User: The target is an integrase DNA-binding domain-containing protein from Alteromonadales.

Target sequence: MGLTSSQLQKLLNKIHDKPFELSDRDSLGVRVSAKGKVAWQYRFRINKKSDRVTLGYYPDITIADARLKVPLLRGSVRQIMAEN

Starting nanobody, numbered sequentially along the chain: QVQLVESGGGLVQAGGSLRLSCAASGLSFLLYSMAWFRRAPGKEREFVAAIEIWSGDTYYADSVKGRFTISRDHAKNTVSLQMNSLRPEDTAVYYCAARNPYSSGPVDRADGYKYWGQGTRVTVSA

The two are predicted to dock like this:
Amino acid sequence: MGLTSSQLQKLLNKIHDKPFELSDRDSLGVRVSAKGKVAWQYRFRINKKSDRVTLGYYPDITIADARLKVPLLRGSVRQIMAEN
Amino acid sequence: QVQLVESGGGLVQAGGSLRLSCAASGLSFLLYSMAWFRRAPGKEREFVAAIEIWSGDTYYADSVKGRFTISRDHAKNTVSLQMNSLRPEDTAVYYCAARNPYSSGPVDRADGYKYWGQGTRVTVSA
């Protein structure tokens, strides 16, 4: 089903034992720091190398905002791969 | 279909300023490097400035350092070149270009850039 605002609000600004990640969908997810900073991540692979970009931080970047960037990021990755 | 469209060229007096823009369409350039090159009358095309779109890292030719600033706008899908303290030697057609950031070779070589705009003319009068 993907991430919800309720899930992220429960994690935000809370102390955790260690950083962890949660998946949304379409290679989108969040990395949650031990102090509860919630960073949007988009993961991809180019030329057998995994990479990622941070899209910003929840709640400044909402779930809807993060999901809107995914098609643009996917398109950029696909174009780079096609050029090789 | 990828298009890069430059704008903002014109006539300006020496010492003046001008801002060029490059609008990209048909390509999500978020992971690309984008650059400005220029060609003066009777000369070869030369590197001006580049920016890695996602990281924001910038590169400048020595001849423009301190006078020109390249910048990006994710929301508007544009790259801009602010040109201050213009000199007659800056007179050229300015081209926007984009390259695959995983390509080999230095960012200041034109042969690494696959996508090019049509250019915008800048004339700096004495």

Model: Every structure and outcome here is a computed prediction, not a laboratory measurement.

User: The first trial is L30I, in the binder's CDR1. What happens?

Model: Leu30 rests against the target's helical Leu72 and Leu73. The variant ranks better than the start and becomes the incumbent. Ile30 keeps both partners, and binder Trp54 gains a hydrogen bond to the backbone of target Thr54, while binder Ser28 stops packing against target Ser76. Branching nearer the backbone may suit this hydrophobic patch.

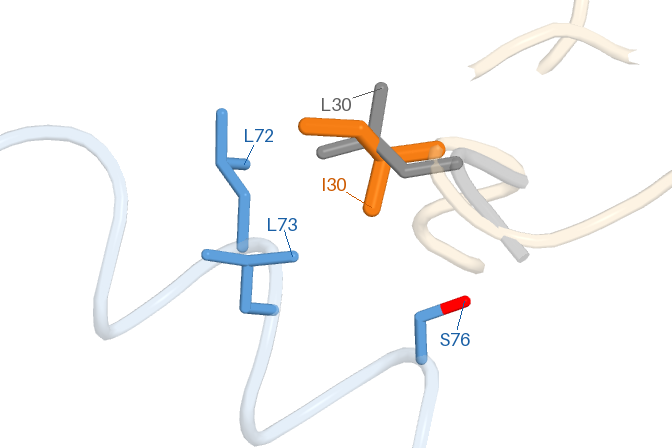
L30I beside target Leu72, Leu73 and Ser76, with the old side chain gray, the new one orange and target residues blue. Each close-up shows one of several predicted models, with close polar atoms joined by dashes; a bond that most other predictions lack is treated as absent in the text.

User: What about N100R, in CDR3?

Model: Asn100 touches target Ile80 and hydrogen-bonds to Glu83 and Asn84. This replacement scores far below the incumbent, with no reliable binding arrangement. Although arginine could pair with glutamate, it is probably too long for this spot.

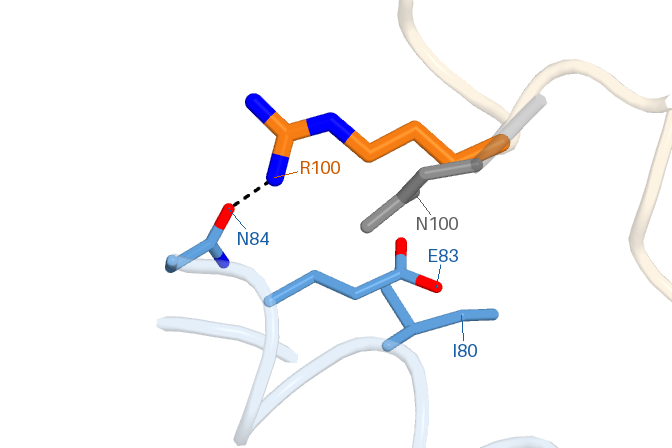
N100R with target Ile80, Glu83 and Asn84.

User: How does S28F/Y32R fare?

Model: Ser28 hydrogen-bonds to the backbone of target Leu72 and, through its own backbone, to Ser76. Tyr32, also in CDR1, lies against target Ile80 and Glu83, hydrogen-bonding to the latter. The pair ranks far worse, and its placement is uncertain. Either bulk at 28 or charge at 32 could be responsible.

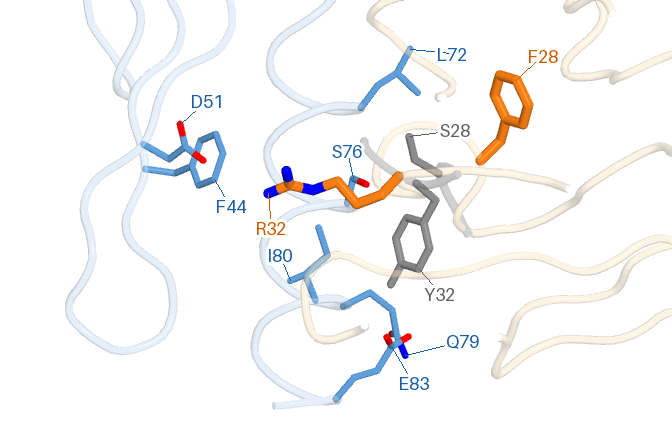
S28F/Y32R overlaid on the earlier pose, near target Leu72, Ser76, Ile80 and Glu83.

User: And Y32I alone?

Model: This removes the ring that covers target Ile80 and Glu83. The variant is predicted to bind far worse, and no dependable complex emerges. Hydrophobic character alone seems insufficient here.

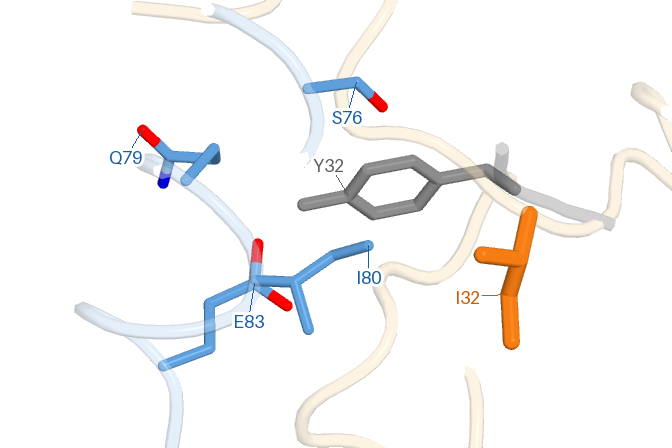
Y32I on the earlier pose, with target Ser76, Gln79, Ile80 and Glu83.

User: What does Y32K/Y102H do?

Model: Tyr32 meets target Ile80 and Glu83, while CDR3's Tyr102 contacts target Ile46 and Ile80 and hydrogen-bonds to Asp51. The design scores far below the incumbent and cannot be placed reliably. Both new side chains may be too polar for the isoleucines, though their effects are not separated.

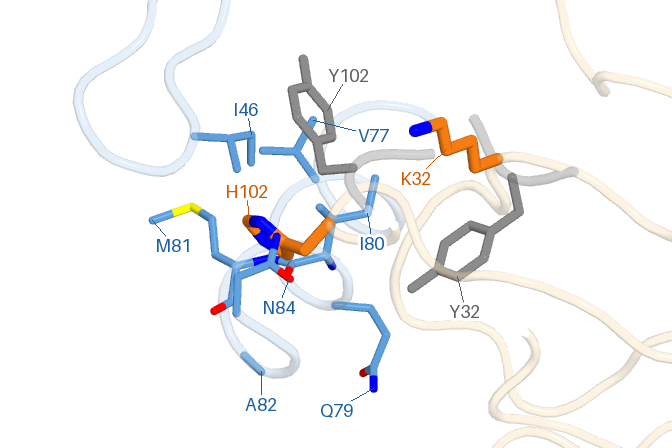
Y32K/Y102H superimposed on the earlier pose, near target Ile46, Gln79 and Ile80.

User: And Y32T/Y102M at the same positions?

Model: Both tyrosines touching target Ile80 are again exchanged. This version ranks far worse, with no clear docking. Threonine offers less surface, and methionine lacks the hydroxyl for target Asp51, so either might contribute.

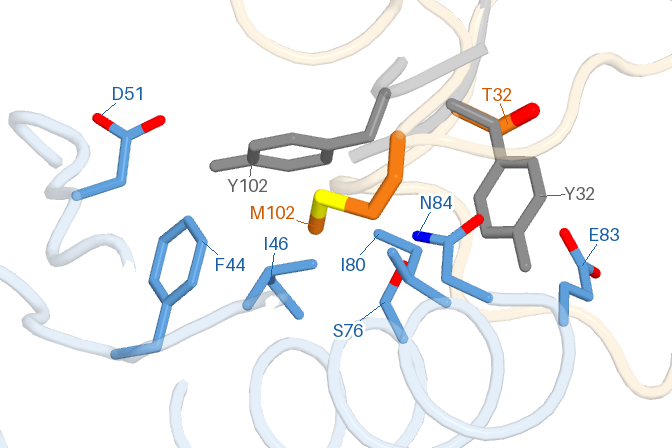
Y32T/Y102M on the earlier pose, with target Ile46, Asp51, Ile80 and Glu83.

User: What comes of S28T/I30S/L31A/N100L?

Model: Binder Ser28 and Ile30 sit by target Leu72, and binder Asn100 bonds to target Glu83 and Asn84. Binder Leu31 nestles among target Val53, Leu73, Ser76 and Ile80. The combination is predicted to bind far worse, and its position is unresolved. It plausibly sacrifices both hydrophobic packing and polar bonds, but no single replacement can be blamed.

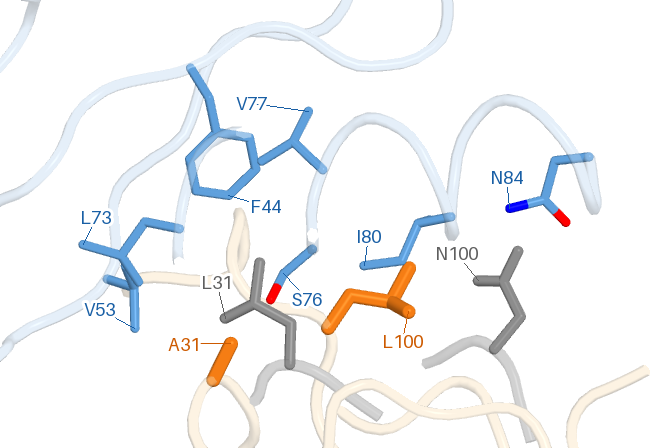
L31A/N100L near target Val53, Leu73, Ser76, Ile80 and Asn84.

User: How about Y32W/Y102I?

Model: The two tyrosines together span target Ile46, Asp51, Ile80 and Glu83. Their replacement scores far below the incumbent, leaving no trustworthy contacts to inspect. Tryptophan may be too broad, isoleucine may miss the bond to target Asp51, or both.

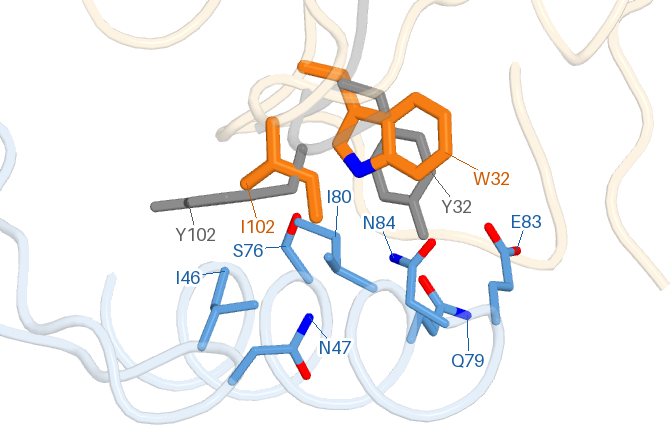
Y32W/Y102I beside target Ile46, Gln79, Ile80 and Glu83.

User: What happens with Y32S?

Model: Serine takes the place of the ring lying on target Ile80 and Glu83. The design ranks far worse and finds no convincing fit. Serine retains a hydroxyl but presumably lacks the reach and packing surface.

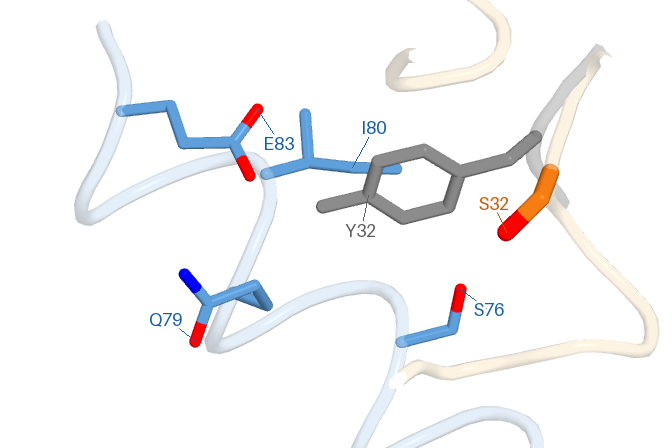
Y32S overlaid on the earlier pose, with target Ser76, Gln79, Ile80 and Glu83.

User: And Y32F?

Model: This removes only the hydroxyl that bonds to target Glu83. It ranks about level with the incumbent, which stays. Phe32 contacts target Gln79, Ile80 and Glu83 without that hydrogen bond, suggesting that the ring is the part that matters.

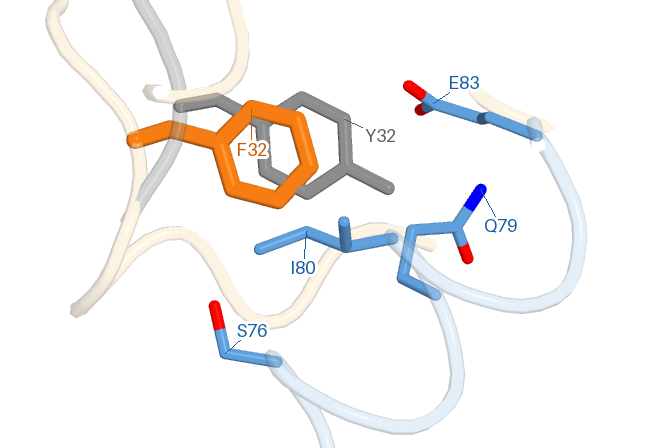
Y32F with target Ser76, Gln79, Ile80 and Glu83.

User: What does L31F do?

Model: Leu31 sits between the target's strand residue Val53 and helical Leu73, Ser76 and Ile80. The variant is predicted to bind far worse. Phe31 additionally reaches target Tyr42, Phe44 and Val77, but loses its backbone hydrogen bond to Ser76. Binder Ser28 and Ile30 also lose interactions with target Leu72. The larger side chain probably shifts CDR1 along the helix, costing more than the added contacts return.

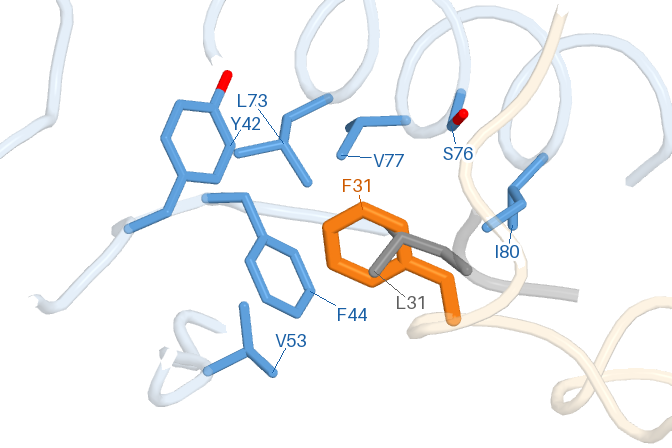
L31F among target Tyr42, Phe44, Val53, Leu73, Ser76, Val77 and Ile80.

User: And L31Y?

Model: Leu31 occupies that same mostly nonpolar pocket by target Val53 and Leu73. With tyrosine, the design scores far below the incumbent and has no well-defined placement. Crowding is again a likely cause, perhaps compounded by burying a hydroxyl.

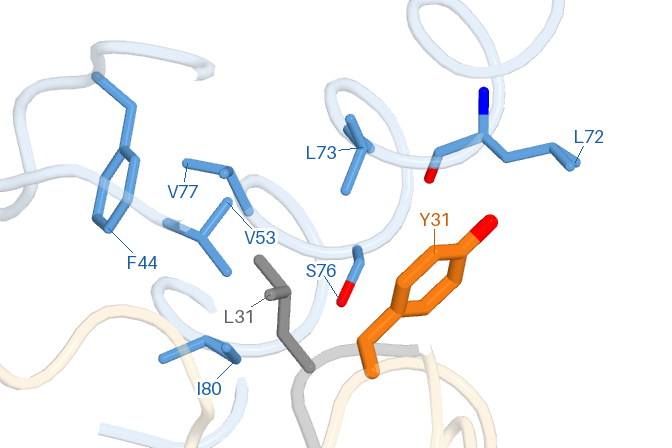
L31Y near target Phe44, Val53, Leu73, Ser76 and Ile80.

User: How does Y32L compare?

Model: Tyr32 leans on target Ile80 and Glu83. Leucine ranks worse, though the drop is smaller than with isoleucine or serine. Leu32 makes no consistent contact, and binder Ser28 and Ile30 let go of target Leu72. A flat ring at 32 may help seat the whole loop.

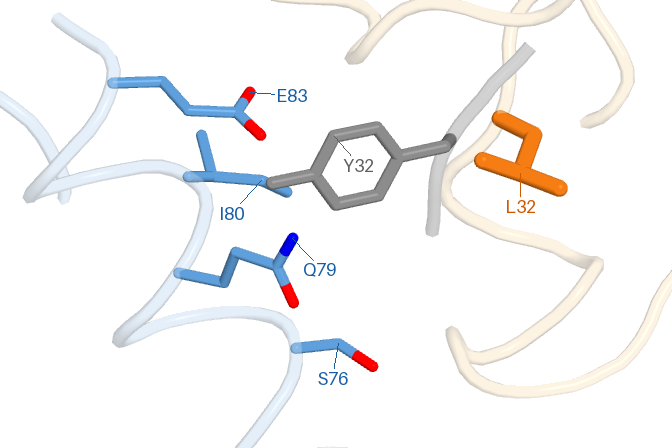
Y32L beside target Ser76, Gln79, Ile80 and Glu83.

User: What about Y115N, in CDR3?

Model: Tyr115 hydrogen-bonds to target Gln79 and Glu83 and rests against the latter. The variant scores about the same, so the incumbent stands. Asn115 keeps a bond to target Glu83, while binder Val2 picks up target Gln79. A ring appears dispensable here.

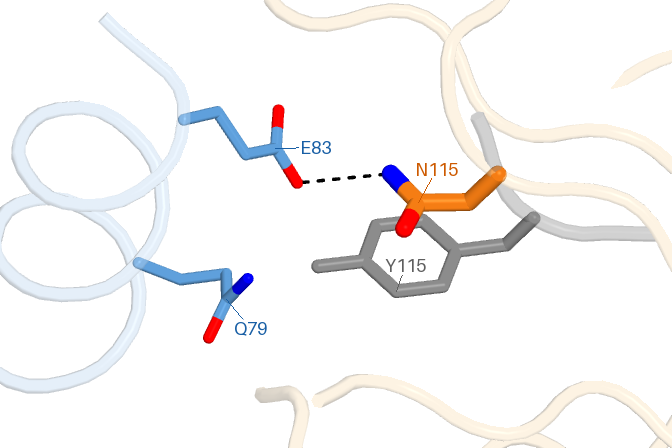
Y115N with target Gln79 and Glu83.

User: And Y32F/Y115K?

Model: Both tyrosines hydrogen-bond to target Glu83. The pair is predicted to bind about as well as the incumbent and is not carried forward. Phe32 touches target Gln79, Ile80 and Glu83, and binder Lys115 lies against that glutamate. Neither hydrogen-bonds to it, so those bonds seem optional.

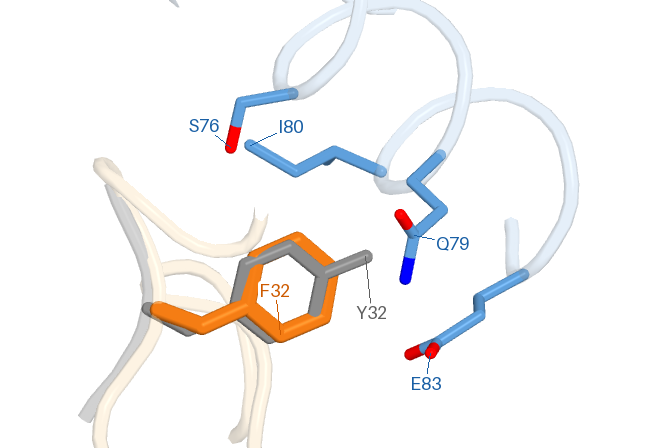
Y32F near target Ser76, Gln79, Ile80 and Glu83.

User: What does L31I/N100K/P101I/K114G do?

Model: Binder Leu31, Asn100 and Pro101 all touch target Ile80, and binder Lys114 meets target Glu83. The design ranks far worse, with an uncertain placement. Disturbed packing around target Ile80 is plausible, but no replacement is isolated.

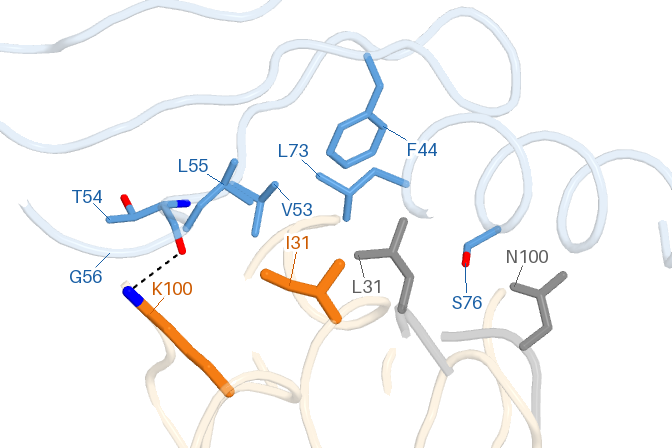
L31I/N100K near target Phe44, Val53, Leu55, Leu73 and Ser76.

User: What happens with P106D/D108Y?

Model: Pro106 and Asp108, in CDR3, have no lasting contact with the target. The variant scores above the incumbent and takes its place. Neither new residue engages the target steadily. Elsewhere, binder Ile30 gains contact with target Lys69 and a backbone hydrogen bond to Ser76, binder Leu31 reaches target Val77, and binder Trp54 loses target Thr54 and Leu55. An indirect effect on loop shape is possible, but the contacts do not establish the cause.

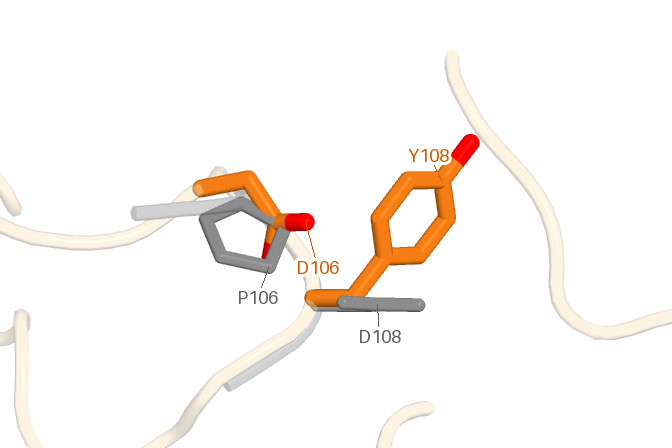
P106D/D108Y, with the old binder laid onto the new pose and no target residue near enough to draw.

User: How does L27A/Y32F/W54L/K114R fare?

Model: Binder Leu27 touches target Gln79, and binder Tyr32 now meets target Gln79, Ile80 and Glu83. CDR2's Trp54 contacts target Val53, and CDR3's Lys114 sits against target Glu83. The combination ranks better and becomes the incumbent. Ala27 still touches target Gln79, and Phe32 covers target Gln79 and Ile80. Leu54 reaches both Val53 and Leu55 on the target strand, while Arg114 adds a hydrogen bond to the backbone of target Glu83. The strand packing or the added bond may help, but neither is tested alone.

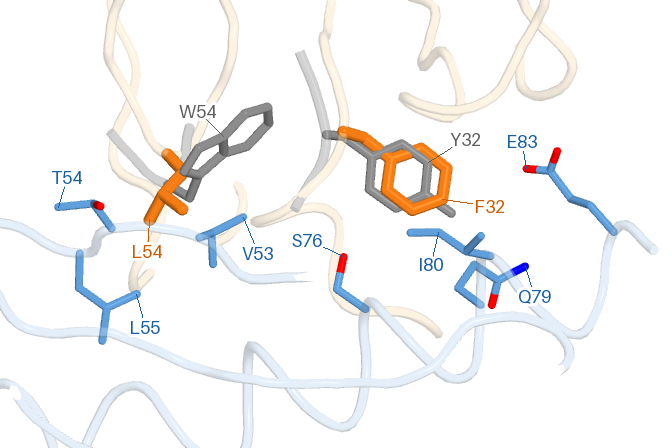
Y32F/W54L with target Val53, Leu55, Gln79, Ile80 and Glu83.

User: And L31T/F32N/L54M/N100Q?

Model: Binder Leu31 fills its pocket, Phe32 covers target Gln79 and Ile80, Leu54 meets target Val53 and Leu55, and Asn100 bonds to target Glu83. The variant is predicted to bind far worse, with no credible arrangement. Polar residues at 31 and 32 plausibly disrupt the hydrophobic center, although the other replacements may contribute.

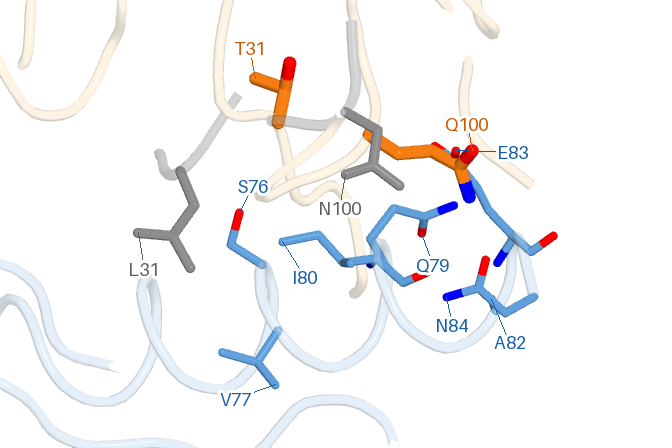
L31T/N100Q on the earlier pose, near target Ser76, Val77, Ile80 and Glu83.

User: Which design ranks best overall?

Model: It carries L27A/L30I/Y32F/W54L/P106D/D108Y/K114R and ranks far better than the start, with a confidently predicted interface.

Its sequence: QVQLVESGGGLVQAGGSLRLSCAASGASFILFSMAWFRRAPGKEREFVAAIEILSGDTYYADSVKGRFTISRDHAKNTVSLQMNSLRPEDTAVYYCAARNPYSSGDVYRADGYRYWGQGTRVTVSA

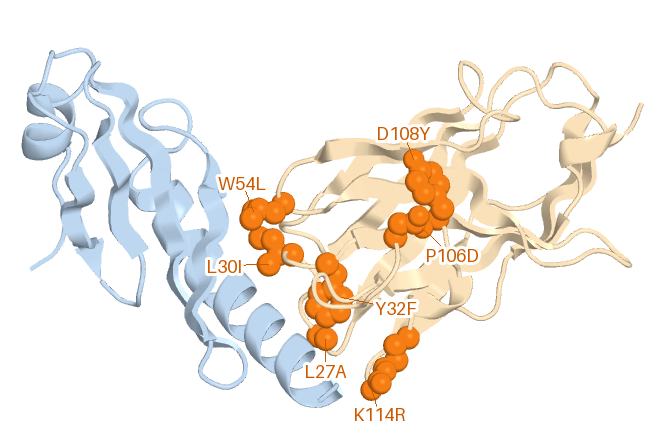
The final complex, with the target pale blue, the binder pale orange and side chains that differ from the start as orange spheres.

User: What does this target want from a binder?

Model: The predictions favor closely fitted hydrophobic cover of the target's helical Leu72, Leu73 and Ile80 and its strand residue Val53. On the binder, that means isoleucine at 30, leucine at 31, and phenylalanine or tyrosine at 32, supported by hydrogen bonds from Ser28, Asn100 and Tyr102. Leu54 and Arg114 fit in combination, and position 115 tolerates asparagine or lysine. The predictions disfavor aromatic rings at 31, small or aliphatic side chains at 32, and arginine at 100.